# Antibody Fv variants against the SATB2 CUTL domain

The target was the CUTL domain of the human DNA-binding protein SATB2.

Target sequence: KLEDLPAEQWNHATVRNALKELLKEMNQSTLAKECPLSQSMISSIVNSTYYANVSATKCQEFGRWYKKYKKIKV

Starting Fv, with each chain numbered sequentially rather than by an antibody scheme: VH: EVQLVQSGAEVKKPGSSVKVSCKASGGNFRKSLFSWVRQAPGQGLEWMGGIIPILEITNYAQKFQGRVTITADESTSTAYMELSSLRSEDTAVYYCARIDLLIKGKLIWGQGTLVTVSS VL: NFMLTQPHSVSESPGKTVTISCTRSSGSIDSSYIYWYQQRPGSAPTTVIYRDSNRPSGVPDRFSGSIDSSSNSASLTISGLKTEDEADYYCQSLLLFIIIGVFGGGTKLTVL

All structures were modeled, so every effect on binding is a prediction and not a measurement.

Round 1. The mutation heavy Ile57Glu replaced a CDR-H2 residue that only grazed target Lys68. The variant ranked higher than the start and became the working design. Glu57 lay against Lys68 and formed a salt bridge with it. The gain probably came from giving the lysine's positive charge a partner, which isoleucine could not provide.

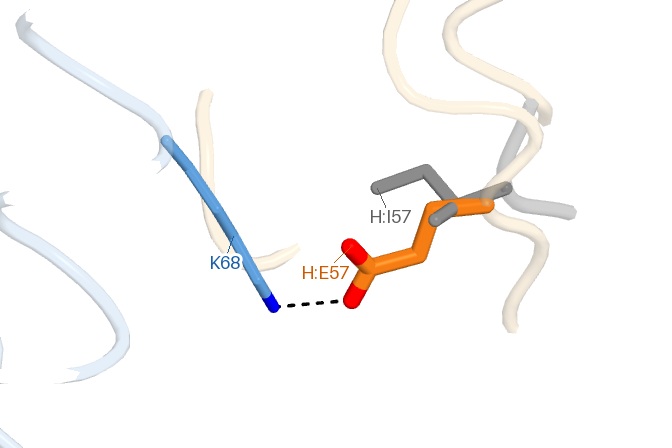
Heavy Ile57Glu beside target Lys68, with the old side chain in gray, the new one in orange and the target in blue. The close-ups each come from a single predicted structure, whose polar contacts are dashed; the text goes by what most predictions agree on, which may be fewer bonds.

Round 2. Heavy Leu102Arg was combined with light Ser32Leu. Leu102, in CDR-H3, had rested against target Ile72 and Lys73, while Ser32, in CDR-L1, had hydrogen-bonded through its backbone to target Lys33. Predicted binding was weaker, and neither mutation was kept. Light Leu32 preserved the backbone bond, but heavy Arg102 left Lys73 and only brushed Ile72. A positive side chain may suit this hydrophobic, lysine-flanked spot poorly, although the two mutations were not tested separately.

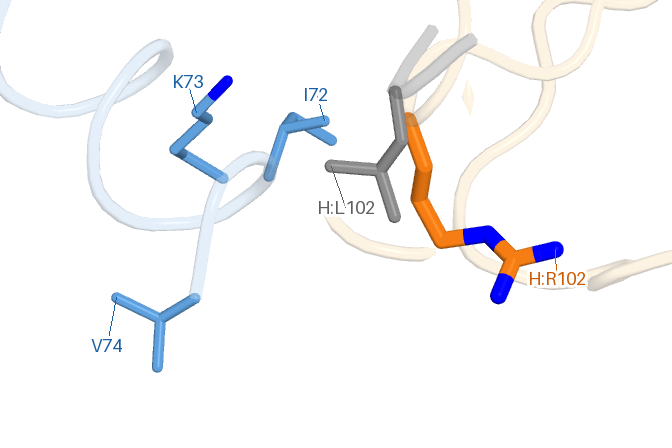
Heavy Leu102Arg with target Ile72, Lys73 and Val74.

Round 3. The same positions received heavy Leu102Ile and light Ser32His, again replacing the leucine on target Ile72 and Lys73 and the serine bonded to target Lys33. The calculation disfavored the pair, and it was dropped. The backbone bond survived with histidine, whereas heavy Ile102 made only faint contact with Ile72 and Lys73. Isoleucine branches closer to the backbone than leucine and may have fitted less well, though the histidine could also have contributed.

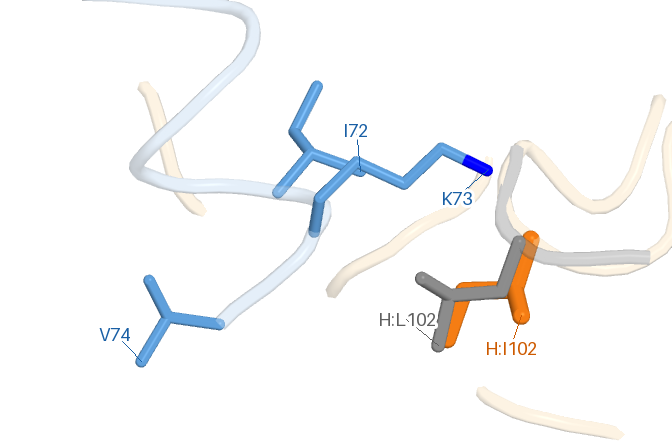
Heavy Leu102Ile with target Ile72, Lys73 and Val74.

Round 4. Light Ser31Val and light Tyr33Gln were made together in CDR-L1. Ser31 had skimmed target Ala32 and Lys33, and Tyr33 had packed against target Lys33 and Glu34 while hydrogen-bonding to the glutamate. This variant ranked far lower than the working design and was set aside. Val31 had no stable target contact. Gln33 lay against Lys33 and bonded to its backbone but no longer engaged Glu34. Losing the aromatic ring and its bond to Glu34 is a plausible cause, with the valine's share unknown. A new salt bridge from light Asp30 to target Lys33 evidently did not compensate.

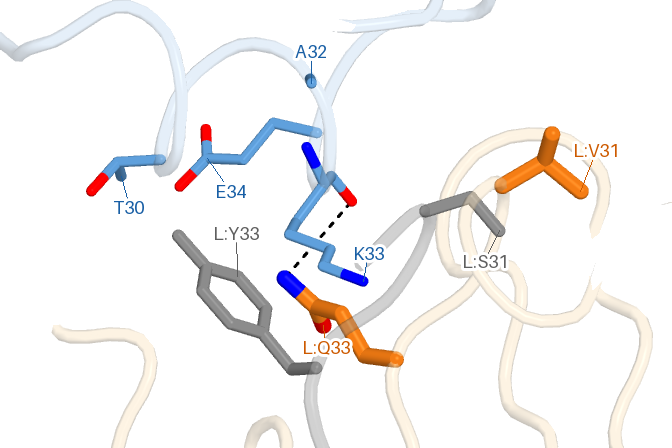
Light Tyr33Gln and Ser31Val with target Thr30, Ala32, Lys33 and Glu34.

Round 5. Light Asp52Tyr replaced the CDR-L2 aspartate that formed a salt bridge with target Lys33. By the model, the variant was much less likely to bind, so Asp52 stayed. Tyr52 packed against Lys33 and hydrogen-bonded to it, but the charge pairing was gone. Because this was a single mutation, it suggests that Lys33 needs a negative partner here and that a bulky neutral group is a poor substitute, even when it keeps contact.

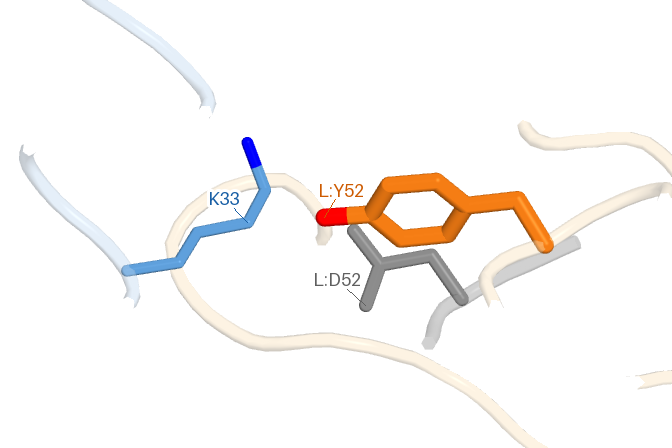
Light Asp52Tyr beside target Lys33.

Round 6. Two aromatic residues were enlarged by light Tyr33Trp and light Phe97Trp. Tyr33 had contacted target Lys33 and Glu34, and Phe97, in CDR-L3, had leaned on target Tyr69 and Ile72. The ranking hardly moved, and the pair was not adopted. Trp33 kept a hydrogen bond to Glu34 and lay against target Thr30 and Lys33, while Trp97 shifted to target Pro36 and Trp65. Light Arg51 took over from heavy Lys104 as the salt-bridge partner of Glu34. Gains and losses may have roughly cancelled.

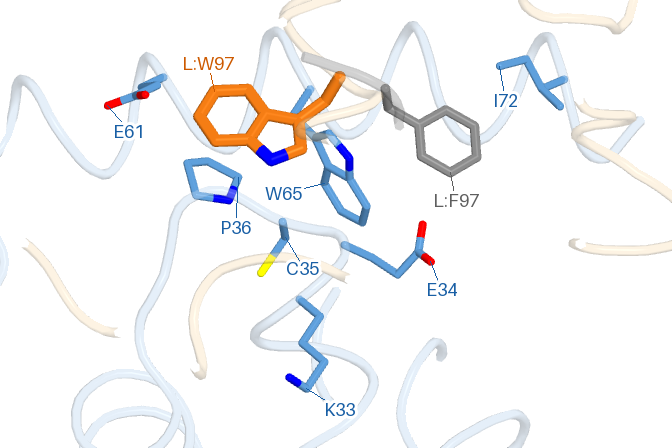
Light Phe97Trp among target residues including Pro36, Trp65 and Ile72.

Round 7. Light Asp30Gly removed a CDR-L1 side chain at a position in marginal contact with target Ala32 and Lys33. The mutation was predicted to be harmless but brought no gain, and it was not carried forward. Gly30 sat just as loosely beside target Ser29, Ala32 and Lys33. The aspartate probably contributed little, despite having a lysine nearby.

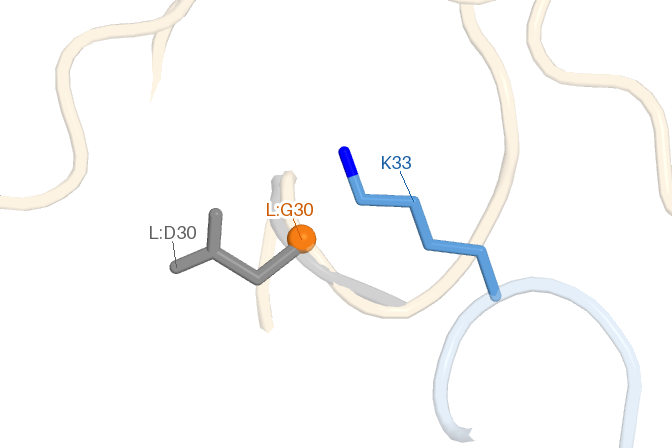
Light Asp30Gly near target Lys33.

Round 8. Light Phe97His put a smaller, more polar ring in place of the one resting on target Tyr69 and Ile72. Predicted binding was slightly stronger, and the variant became the working design. His97 settled against target Cys35 and Pro36 instead. Elsewhere, packing was lost between heavy Glu57 and target Lys68 and between heavy Leu102 and target Ile72. These contact changes do not clearly explain the small gain.

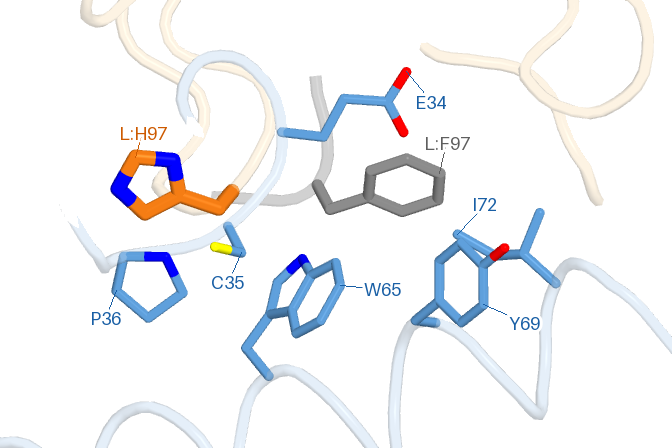
Light Phe97His among target residues including Cys35, Pro36, Tyr69 and Ile72.

Round 9. Heavy Leu101Tyr changed a CDR-H3 leucine that packed against target Ile72. It was predicted to be harmful, and the leucine was retained. Tyr101 still met Ile72, but heavy Lys31 lost its hydrogen bond to that residue's backbone and heavy Leu102 came away from target Lys73. The salt bridge to target Glu34 also passed from heavy Lys104 to light Arg51. The larger ring may have kept its own contact at the expense of its neighbors.

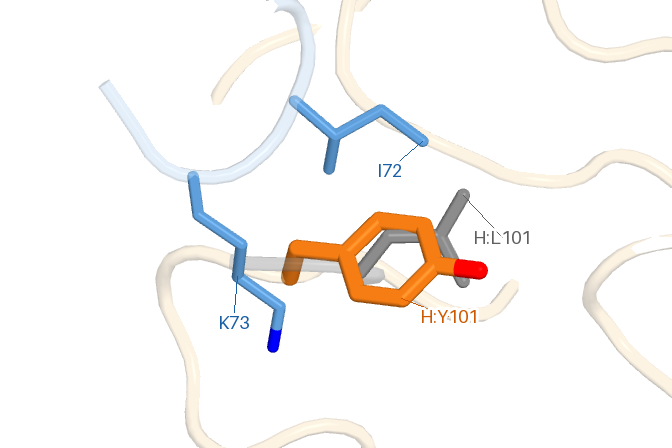
Heavy Leu101Tyr with target Ile72 and Lys73.

Round 10. Light Asp30Gly was paired with light His97Ile. Asp30 had brushed target Ser29, Ala32 and Lys33, and His97 had lain against target Cys35 and Pro36. The calculation showed no real preference, so the working design stood. Gly30 remained peripheral, while Ile97 nestled against Trp65, Lys68, Tyr69 and Ile72 on a target helix. This broader hydrophobic contact may have been offset by loss of the backbone bond from light Ser32 to target Lys33.

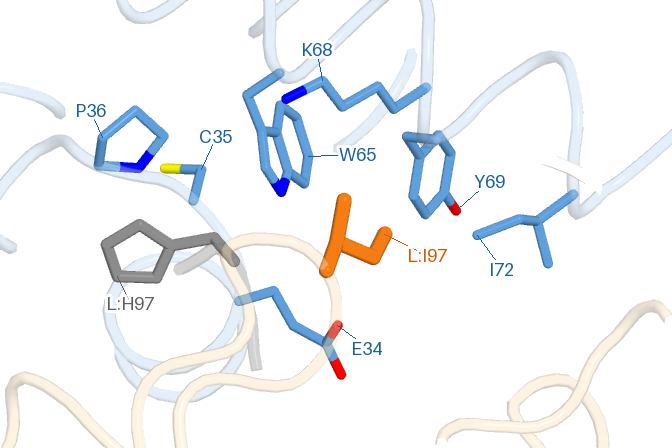
Light His97Ile with target residues including Pro36, Trp65, Lys68, Tyr69 and Ile72.

Round 11. Heavy Glu57Thr and light Tyr33Phe replaced, respectively, the salt-bridge partner of target Lys68 and the tyrosine that packed against target Lys33 and hydrogen-bonded to target Glu34. The variant ranked slightly lower and was not kept. Thr57 scarcely reached Lys68. Phe33 still lay against Lys33 and Glu34 but lacked the hydroxyl needed for the hydrogen bond. Either missing polar contact could account for the decline, and the retained ring may be why it was milder than in round 4.

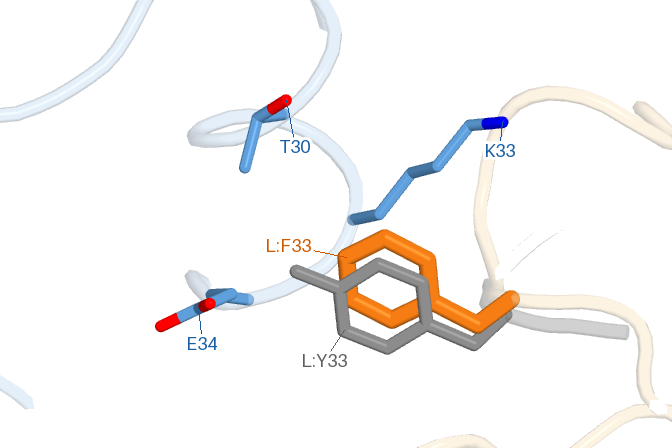
Light Tyr33Phe with target Thr30, Lys33 and Glu34.

Round 12. Light His97Ile was tested alone, replacing the ring that contacted target Cys35 and Pro36. Predicted binding was essentially unchanged, and His97 remained in the working design. Ile97 again met target Trp65, Lys68, Tyr69 and Ile72, and heavy Leu55 and Leu102 gained contact with Ile72. The backbone bond from light Ser32 was again lost. As in round 10, the added packing appeared to be an even trade.

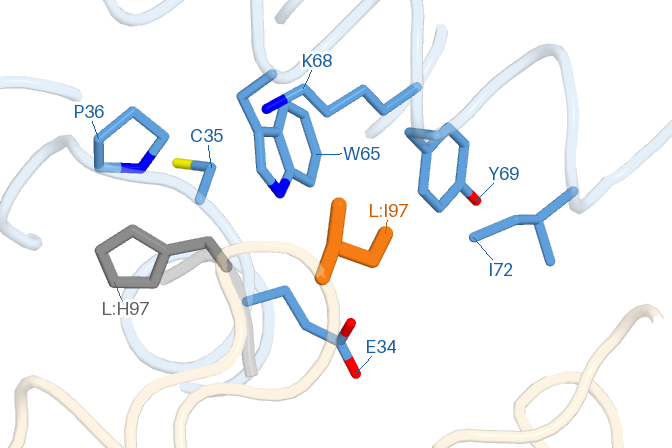
Light His97Ile with target residues including Cys35, Pro36, Trp65 and Tyr69.

Round 13. Heavy Lys31Arg altered a CDR-H1 residue that packed against target Ile72 and hydrogen-bonded to the backbone of target Ile72 and Val74. The variant ranked about level with the working design, which kept its lysine. Arg31 reproduced the same contacts. Both side chains are long and end in positively charged hydrogen-bond donors, which probably lets either serve these backbone carbonyls.

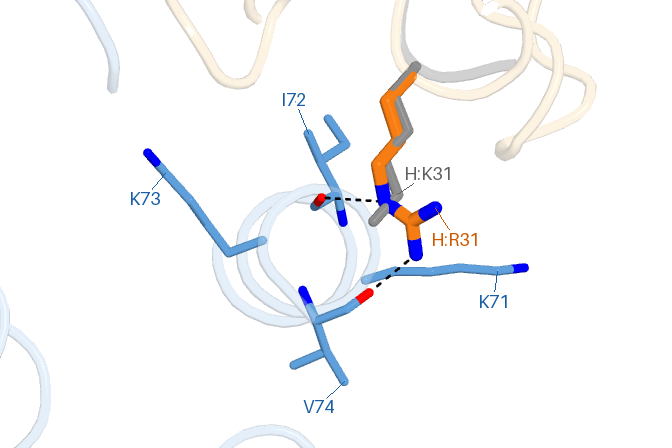
Heavy Lys31Arg with target Lys71, Ile72, Lys73 and Val74.

Round 14. Light Leu95Lys and light His97Ile were combined in CDR-L3. Leu95 had made no lasting contact with the target, and His97 had rested on target Cys35 and Pro36. The calculation slightly favored the pair, and both mutations entered the working design. Lys95 hydrogen-bonded to the backbone of target Ala32, Lys33 and Cys35. Ile97 returned to target Trp65, Lys68, Tyr69 and Ile72, this time without loss of the light Ser32 bond. Since His97Ile alone had been neutral, the lysine probably supplied the gain, perhaps because carbonyls exposed at the end of a helix suit a positive amine.

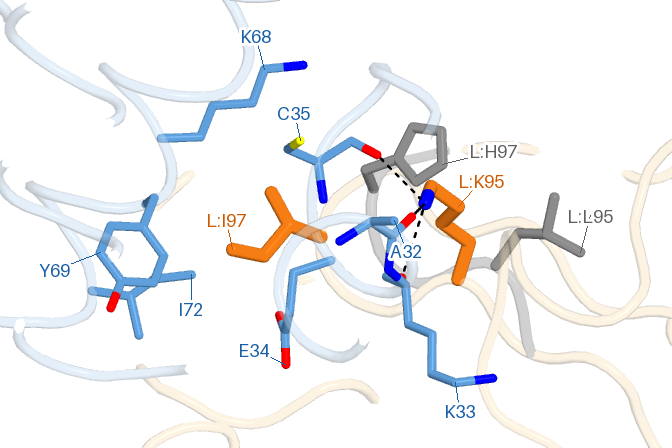
Light His97Ile and Leu95Lys with target residues including Ala32, Lys33, Cys35, Tyr69 and Ile72.

Round 15. Heavy Leu102Phe introduced a ring where leucine packed against target Ile72. By the model, the variant was about as likely to bind as the working design, and it was not adopted. Phe102 lay against target Lys73 and hydrogen-bonded to it through its own backbone, while heavy Leu55 lost its packing against Ile72. The position seemed to accept a larger hydrophobic residue as long as firm contact with this stretch of the target remained.

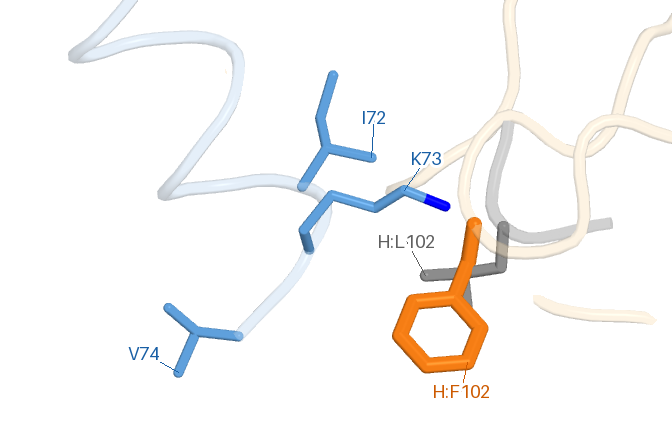
Heavy Leu102Phe with target Ile72, Lys73 and Val74.

Round 16. Light Ile97Leu changed the branching of the side chain lying against target Trp65, Lys68, Tyr69 and Ile72. It was predicted to be neither helpful nor harmful, so Ile97 stayed. Leu97 held the same contacts apart from Ile72, and neighboring light Ile98 came away from target Trp65. This helical surface appeared tolerant of small differences in aliphatic shape.

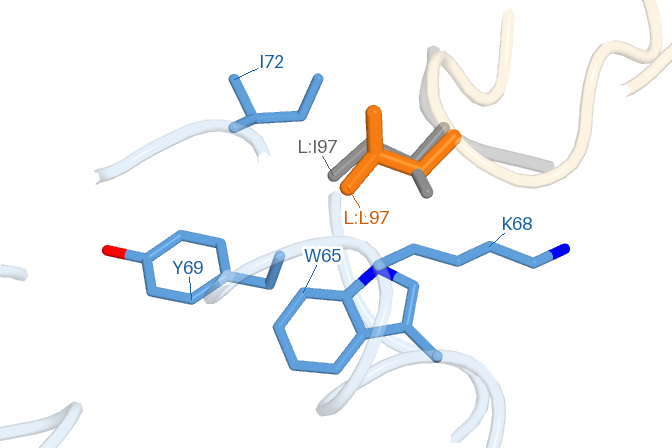
Light Ile97Leu with target Trp65, Lys68, Tyr69 and Ile72.

Round 17. Light Asp30Ala was made with light Ser32His. Asp30 had grazed target Ala32 and Lys33, and the Ser32 backbone had bonded to Lys33. Predicted binding stayed about the same, and the working design was retained. Ala30 remained marginal, and His32 kept the bond, as might be expected of a main-chain contact. This tolerance suggests that heavy Leu102Ile was the costlier mutation in round 3, although the surrounding sequence differed.

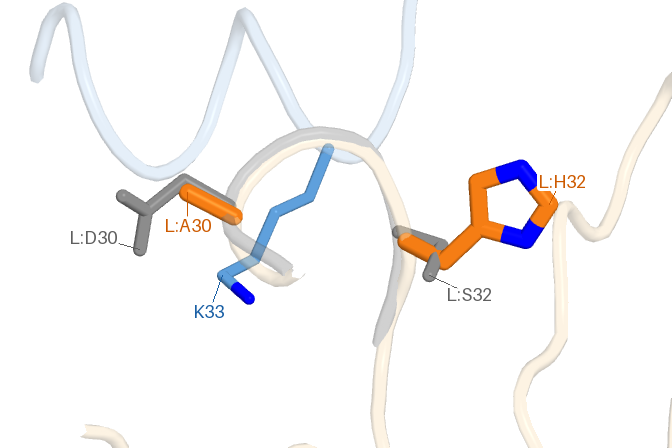
Light Asp30Ala and Ser32His near target Lys33.

The best design overall was the one from round 14. It differed from the start by heavy Ile57Glu, light Leu95Lys and light Phe97Ile, ranked far higher than the start, and had a confidently predicted interface.

Final design: VH: EVQLVQSGAEVKKPGSSVKVSCKASGGNFRKSLFSWVRQAPGQGLEWMGGIIPILEETNYAQKFQGRVTITADESTSTAYMELSSLRSEDTAVYYCARIDLLIKGKLIWGQGTLVTVSS VL: NFMLTQPHSVSESPGKTVTISCTRSSGSIDSSYIYWYQQRPGSAPTTVIYRDSNRPSGVPDRFSGSIDSSSNSASLTISGLKTEDEADYYCQSLKLIIIIGVFGGGTKLTVL

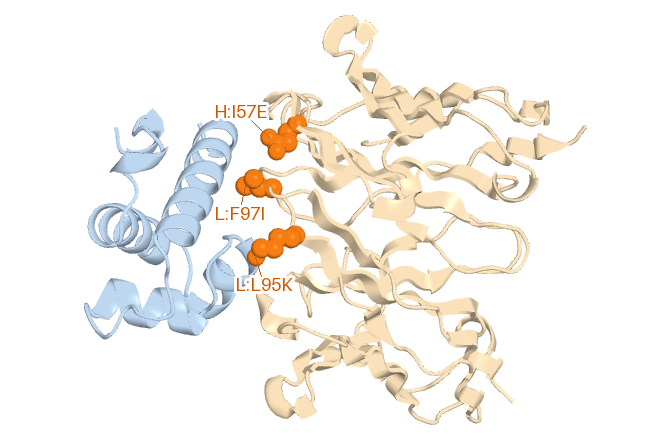
The final complex, with the target in pale blue, the binder in pale orange and the side chains that differ from the start as orange spheres.

Taken together, the predictions favored a binder that engaged two patches of the target. Around target Lys33 and Glu34, they favored a negative charge at light 52, an aromatic residue at light 33, preferably one able to donate a hydrogen bond, and a lysine at light 95 to meet the backbone at the helix end. Heavy Lys104 added a salt bridge to Glu34, although it sat near the like charge of target Lys73 and was never varied. Light 32 acted through its backbone, and the side chain at light 30 mattered little.

Along the target helix from Trp65 to Lys73, the predictions favored hydrophobic packing bordered by charged partners. Leucines at heavy 55, 101 and 102 gathered around target Ile72, isoleucine or leucine served at light 97, glutamate at heavy 57 paired with target Lys68, and lysine or arginine at heavy 31 bonded to the target backbone. The clearest changes to avoid, by the model, were tyrosine in place of light Asp52 or heavy Leu101. Glutamine at light 33 and arginine or isoleucine at heavy 102 also appeared unfavorable, though each was tested only alongside another mutation.